# A minibinder for GDP-mannose pyrophosphatase

A lone tryptophan, carried on a helix near an exposed strand, is the landmark of this site on GDP-mannose pyrophosphatase from Betaproteobacteria.

Target sequence: MSTATSGASRGCSPPKGLPVADEGKSADFSETSIDSEPVFDGVLLHVRRDTVLLPGGRRATREYIRHPGAAMIIAMPDPGTIVLERQFRFPLARHFIELPAGKIDPGEDALATARRELREECGYAARHWRHLATLHPCISYSDERIELYLAEGLTHVGDALDEDEFLEVMTVPLAQALDWVRDGTITEAKAVTGLLWAEKIRKGEW

Starting binder, 67 residues: MRYILHKRSGRVLFVFVIGPDPDVDDLFKDFDDDDERHAFDTLEEVKDFIEDNPDFASLLPIVELLK

Predicted structure:
């Protein structure tokens, strides 16, 4: 039984599949890329299309988006409150309430990203940081990962938003944020995950 | 329970604080002359303040989602 975490970032070069003829069912469902081509390279989206060899020898097409990864921060000024953002998301033409998050810059590690994004977007520095999890939000069509951090011991030191960034920052009771998850006000998947995780931490369960 | 509207360098924040007033000072320890901080006991007071103070108007959608 392989652990996917050690090989998750190696892309589409898995080991050759197990023999399937005459052995009954194989537990190794790996697919092997035999051709890979870029389809679109935009400002944000880097789309590829591969021909893959399936278990059993048939071929299939896999279309997917390469992503640099992101960090997301559960920033808690105290055990009962949490930092959130409100911003507009163009594809759905709606404002969303989210946890602070941002893409990992080239050469930057995820913790450095988390510190930078919390400061730039929300204006907070934090004295204590803990990595909680790696999340994979879109595994059927992207290699995107999100590194989830807990940040505590906050001090507001002033933000540094880019000219084209527009958001409002709030600190609210965690219970209020969870009510927003429950009633459908917060629907962004990584925010839902992080808020539920924060409640587990607050209760001493995780 | 305390509701705080904070303005720093043209940016406004909505802050909910549990605990005594000195803990708020720790959160905003890098206070300067251009910073504004307004504290309220109720959301009604917050909404009344925003109505009279348009610099904070961008926070109204957040405040209206509370309770």
């Amino acid at each position: 039984m392989s652990t996917a975490t050690s090989g998750a970032s190696r892309g589409c070069s898995p080991p050759k599949g197990l023999p399937v003829a005459d052995e009954g069912k194989s537990a190794d469902f790996s697919e092997t890329s035999i051709d890979s081509e870029p389809v679109f390279d935009g400002v944000l989206l880097h789309v590829r299309r591969d021909t893959v060899l399936l278990p059993g020898g048939r071929r299939a097409t896999r279309e997917y988006i390469r992503h640099p990864g992101a960090a997301m921060i559960i920033a808690m000024p105290d055990p009962g409150t949490i930092v959130l953002e409100r911003q507009f998301r163009f594809p759905l033409a709606r404002h969303f309430i989210e946890l602070p998050a941002g893409k990992i810059d080239p050469g930057e590690d995820a913790l450095a990203t988390a510190r930078r994004e919390l400061r730039e977007e929300c204006g907070y520095a934090a004295r204590h940081w803990r990595h909680l999890a790696t999340l994979h939000p879109c595994i059927s069509y992207s290699d995107e990962r999100i590194e989830l951090y807990l940040a505590e011991g906050l001090t507001h030191v002033g933000d540094a938003l880019d000219e084209d960034e527009f958001l409002e920052v709030m600190t609210v009771p965690l219970a209020q944020a969870l009510d927003w998850v429950r009633d459908g006000t917060i629907t962004e998947a990584k925010a839902v995950t992080g808020l539920l995780w924060a409640e587990k931490i607050r209760k001493g369960e995780w | 329970m305390r509701y705080i509207l904070h303005k720093r360098s043209g940016r406004v924040l909505f802050v909910f604080v549990i605990g005594p007033d000195p803990d708020v000072d720790d959160l905003f320890k890098d206070f300067d002359d251009d910073d504004e901080r307004h504290a309220f006991d109720t959301l009604e007071e917050v909404k009344d303040f925003i109505e009279d103070n348009p610099d904070f108007a961008s926070l109204l959608p957040i405040v209206e989602l509370l309770k």

All structures here, and all verdicts on whether binding rises, falls or holds, are computed rather than measured. Each candidate is built from and compared with the reference, the best design so far. Changed residues belong to the binder, and the partners they contact belong to the target.

## The pairing strand and flanking helices

Candidate 1 makes V12T and L13P in the binder's second strand, where V12 grazes target E168 and L13 rests on H156 and V169. Our calculations indicate that the pair disfavors complex formation. No reliable bound structure emerges, possibly because proline, lacking a backbone NH, distorts the strand.

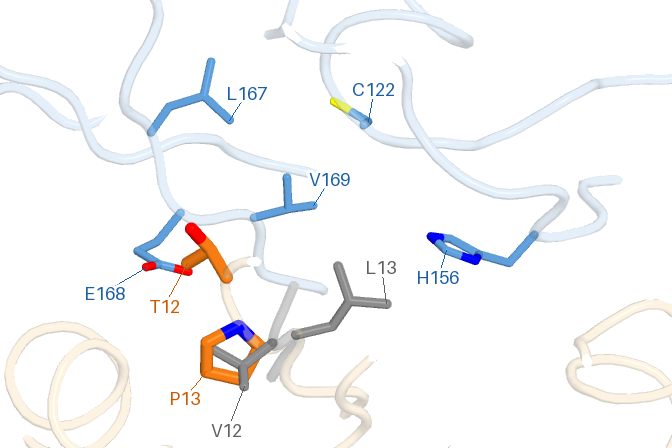
L13P and V12T overlaid on the reference pose near target H156, E168 and V169, with old side chains gray, new ones orange and target residues blue. Each close-up shows one of several predicted models, with close polar atoms joined by dashes; the discussion ignores those that don't recur across predictions.

Candidate 2 combines F14V, F16E and S58Y. Both phenylalanines pair their backbones with the target strand, F14 covering M170 and F16 covering T81, V172 and P173; S58 hydrogen-bonds to E168. Against the target, this makes for a worse predicted binder. Its placement is unresolved, and losing two rings from a largely nonpolar surface may be why.

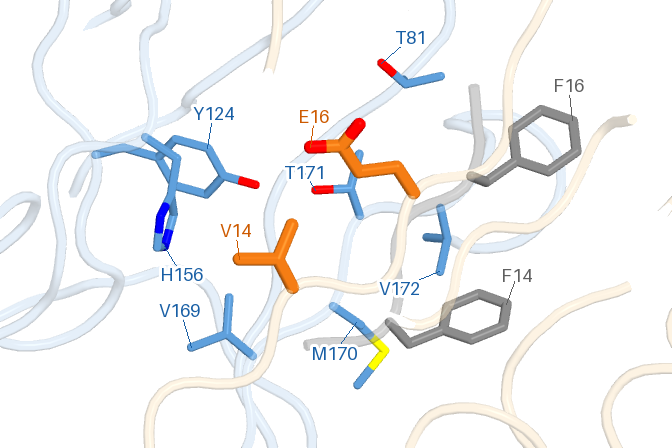
F16E and F14V overlaid on the reference pose near target T81, M170 and V172.

Candidate 3 carries R8L, L59H and P61W. R8 hydrogen-bonds to target H156, L59 lies against E168, and P61 against R86. My guess, from the modelling, is that the trio weakens binding. The complex is too uncertain to read, but lost hydrogen bonds or crowding by tryptophan could contribute.

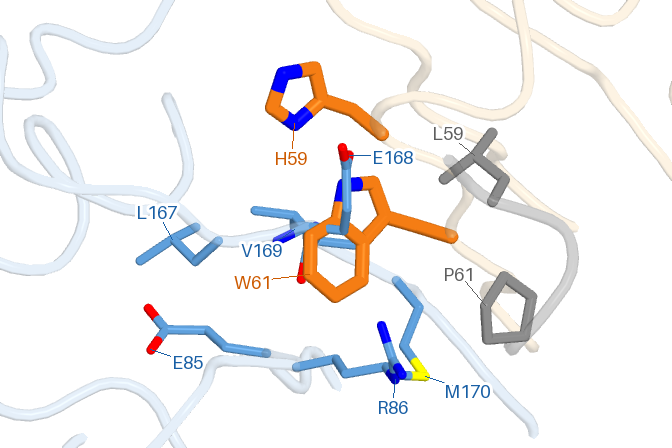
P61W and L59H overlaid on the reference pose near target R86 and E168.

Candidate 4 makes R8Q, D30T and L65R. R8 bonds to target H156, D30 skims H156 and V157, and L65 sits on W180 and T185, with a backbone hydrogen bond to W180. Here's the takeaway: predicted binding deteriorates. The model cannot place the binder firmly; perhaps arginine suits the tryptophan patch less well than leucine.

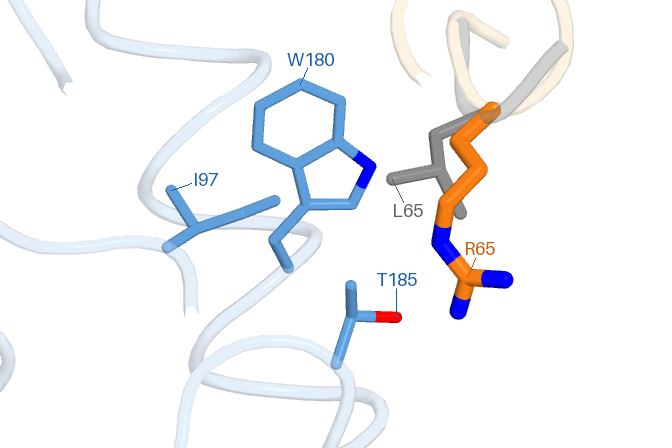
L65R overlaid on the reference pose near target I97, W180 and T185.

Candidate 5 pairs R11F with F28K. R11 forms salt bridges with target D159 and E168 and bonds to the L167 backbone, while F28 leans on H156. With this variant, binding is expected to decrease relative to the reference. No dependable arrangement appears, plausibly because phenylalanine cannot complement those acidic residues.

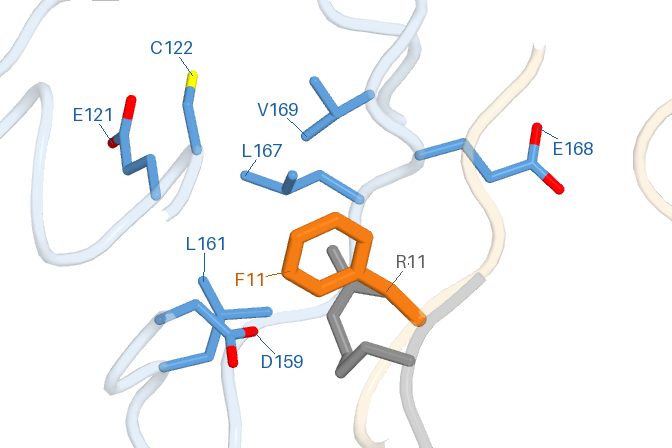
R11F near target D159, L161 and E168.

Candidate 6 brings R2K, V12F and L27D. R2 has no lasting partner, V12 brushes target E168, and L27 nestles against Y124 and L154 while bonding to the H156 backbone. Our calculations indicate that the set disfavors complex formation. The binding mode is unclear, though a charge on that nonpolar patch is probably costly.

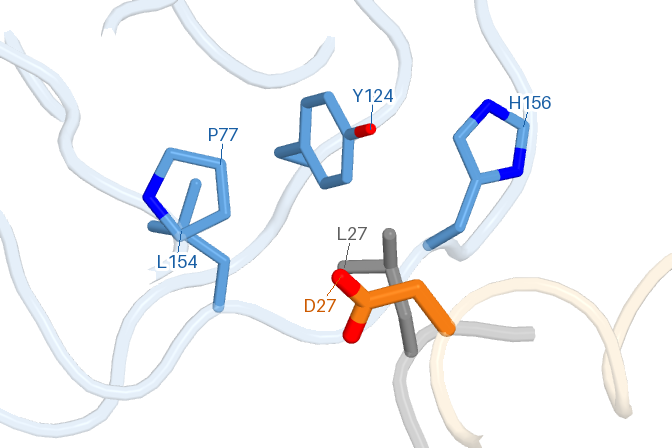
L27D near target Y124, L154 and H156.

Candidate 7 makes I18T and I62L. I18 touches target T81, and I62 meets R86 and M170. The result is a worse binder by prediction. With no trustworthy structure, the contacts cannot tell us which change matters.

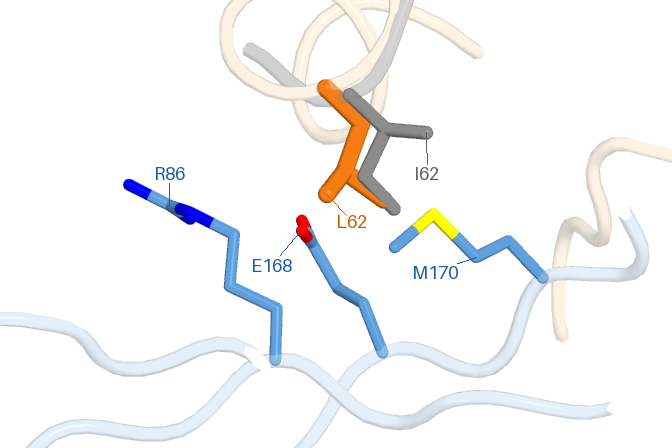
I62L near target R86, E168 and M170.

## The aspartate loop and neighboring strand

Candidate 8 combines V12R and D33E. V12 only just reaches target E168, and D33 has no regular partner. My guess from the calculations is that these changes strengthen binding, and this becomes the reference.

R12 forms a salt bridge with target D159, lies along L161 and hydrogen-bonds to the E121 backbone; E33 stays unengaged. The binder also shifts: its R8 takes over from its R11 in bridging to D159, and its V15 pairs with target V169. A long, positive side chain likely suits this acidic loop, although V12R is not tested alone.

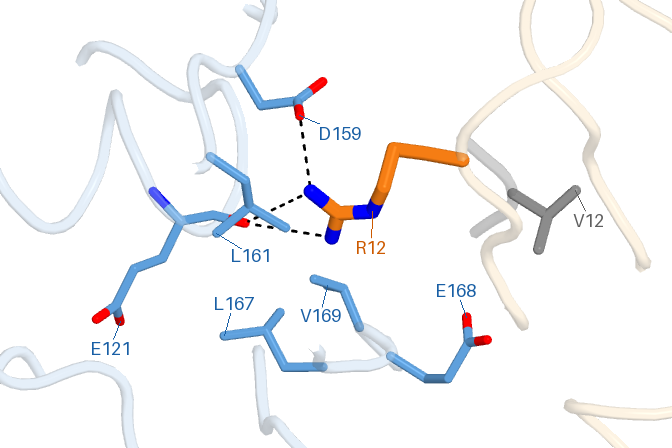
V12R near target E121, D159 and L161.

Candidate 9 makes M1A and R12S. M1 grazes target P173, and R12 holds D159 and L161. The takeaway here is that modelled binding deteriorates. A1 has no stable contact, S12 offers only a hydrogen bond to D159, and binder R8 loses its salt bridge. Serine probably lacks the necessary reach and charge.

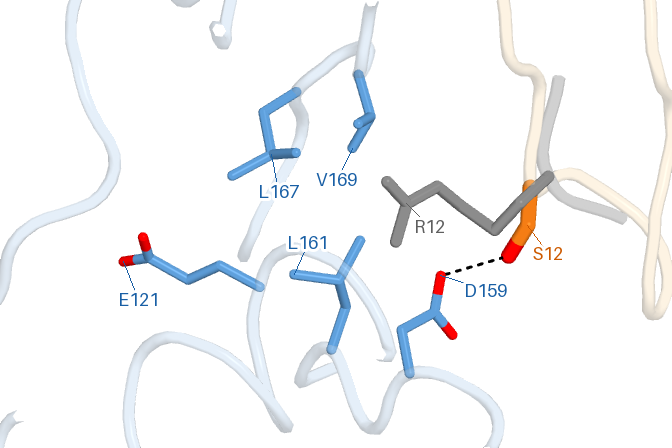
R12S near target D159 and L161.

Candidate 10 carries V17I and E33D. V17 pairs with the backbone of target T171 and fits against V172 and P173; E33 has no consistent partner. Once both changes are in, binding is expected to fall below the reference. The binder has no well-defined position. Isoleucine might crowd the strand, but an effect of E33D cannot be excluded.

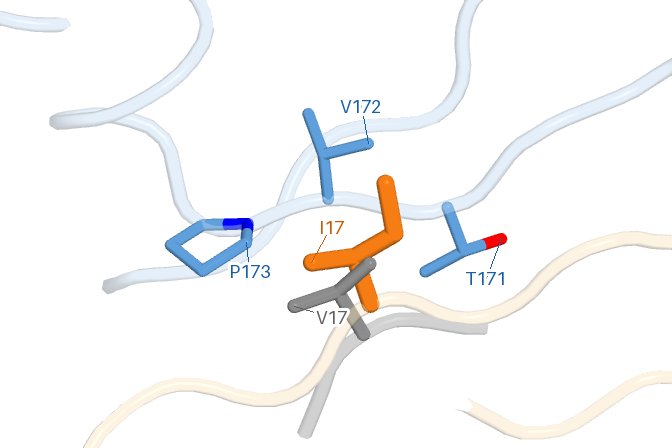
V17I near target T171, V172 and P173.

## The tryptophan patch

Candidate 11 makes F14Q and L66F. F14 now rests on target V169, and L66 on Q176 and W180. Our calculations indicate that the pair favors complex formation, so both are carried forward.

Q14 still meets V169, while F66 keeps leucine's partners and adds V172. Binder F31 gains target Y124, though binder L65 leaves T185 and binder K67 loses a salt bridge to D183. The larger ring may fill the patch better, but the credit cannot be divided between the changes.

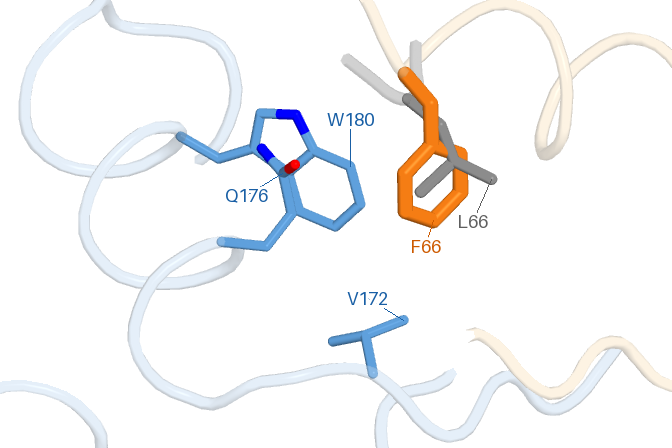
L66F near target V172, Q176 and W180.

## The histidine flank and the rim

Candidate 12 combines L13P and D30N. L13 now only skims target E168 and V169, while D30 lies against T155 and H156. Against the target, this makes for a worse modelled binder. P13 grazes E168, and N30 keeps only T155. Binder R12 leaves L161 and yields its D159 salt bridge to binder R11. As in candidate 1, proline may disturb the strand.

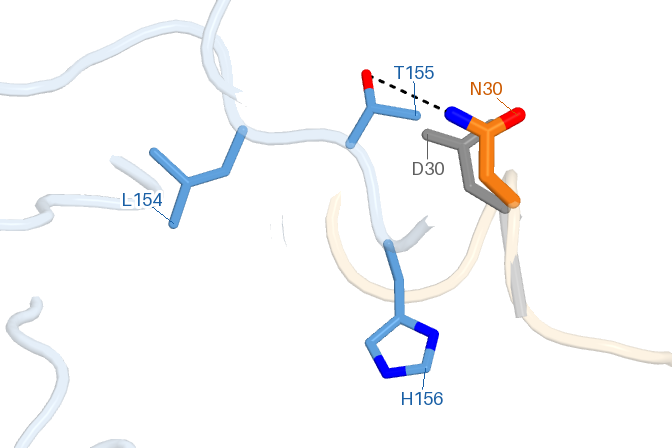
D30N near target L154, T155 and H156.

Candidate 13 makes R12T, Q14F and V24D. R12 engages target D159 and L161, Q14 touches V169, and V24 has no fixed partner. My reading of the prediction is that binding weakens greatly. F14 retains V169, but neither T12 nor D24 holds a contact. The binder shifts, its D30 and F31 losing target H156 and F31 also losing Y124. Removing the arginine is a likely contributor.

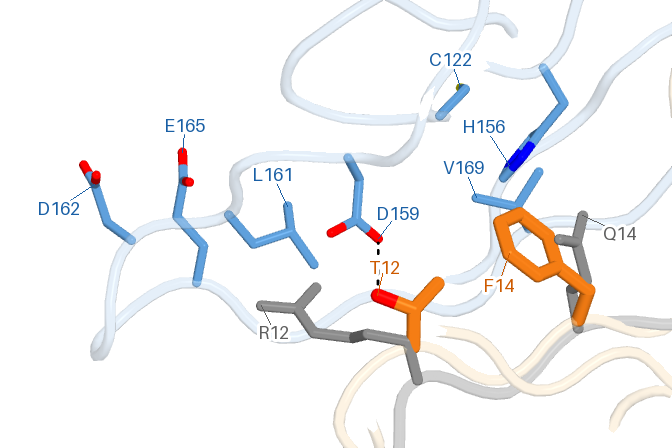
R12T and Q14F near target D159, L161 and V169.

Candidate 14 pairs Q14M with L27K. Q14 sits on target V169, and L27 now just brushes P77. Here's the takeaway: computed binding deteriorates sharply. K27 gains a salt bridge with D78, but M14 scarcely reaches V169, and binder R12, D30 and F31 lose target L161, H156 and Y124, respectively. A peripheral charge pair apparently cannot repay that lost packing.

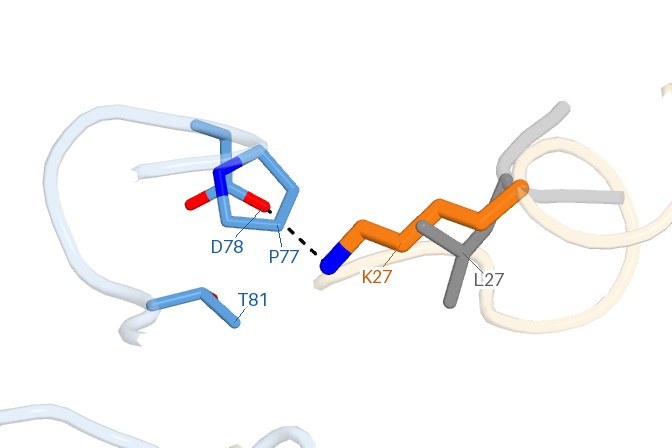
L27K near target P77, D78 and T81.

Candidate 15 makes I18V, P22V and V24L, at positions without persistent target contacts. With this variant, binding is expected to increase relative to the reference, and all three are kept. The new residues do not engage the target either, so contacts leave the gain unexplained.

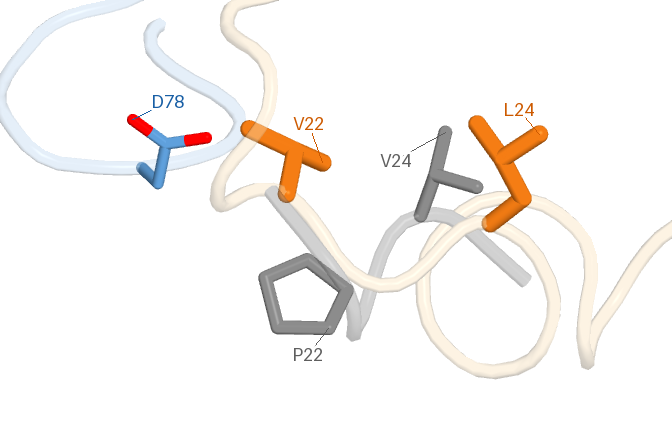
V24L and P22V with target D78.

## The whole interface

Candidate 15 is the best design overall, with a confidently modelled interface and far better predicted binding than the start. It carries V12R, F14Q, I18V, P22V, V24L, D33E and L66F.

Final sequence: MRYILHKRSGRRLQVFVVGPDVDLDDLFKDFDEDDERHAFDTLEEVKDFIEDNPDFASLLPIVELFK

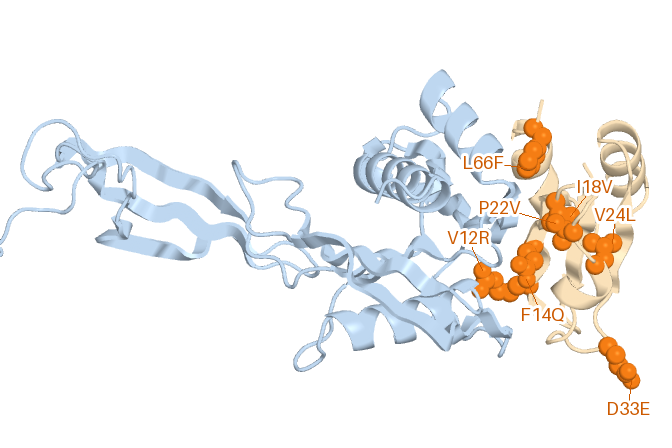
The final complex, with the target pale blue, the binder pale orange and side chains that differ from the start as orange spheres.

The predictions favor a binder strand whose backbone pairs with target V169 and T171, here through V15 and V17. Beside it, they favor long, positive side chains at binder positions 8 and 12, facing target D159. Nonpolar residues carry much of the rest: binder L65 and F66 on target W180, P61 and I62 on R86, and F31 on Y124 and H156. Small polar residues complete the interface, with binder S58 bonding to E168 and binder D30 against T155 and H156.

Since every candidate combines changes, the cautions are inferences. The predictions favor avoiding proline at binder position 13, short side chains at 12, a charge of either sign at 27, and new salt bridges that come at the expense of packing.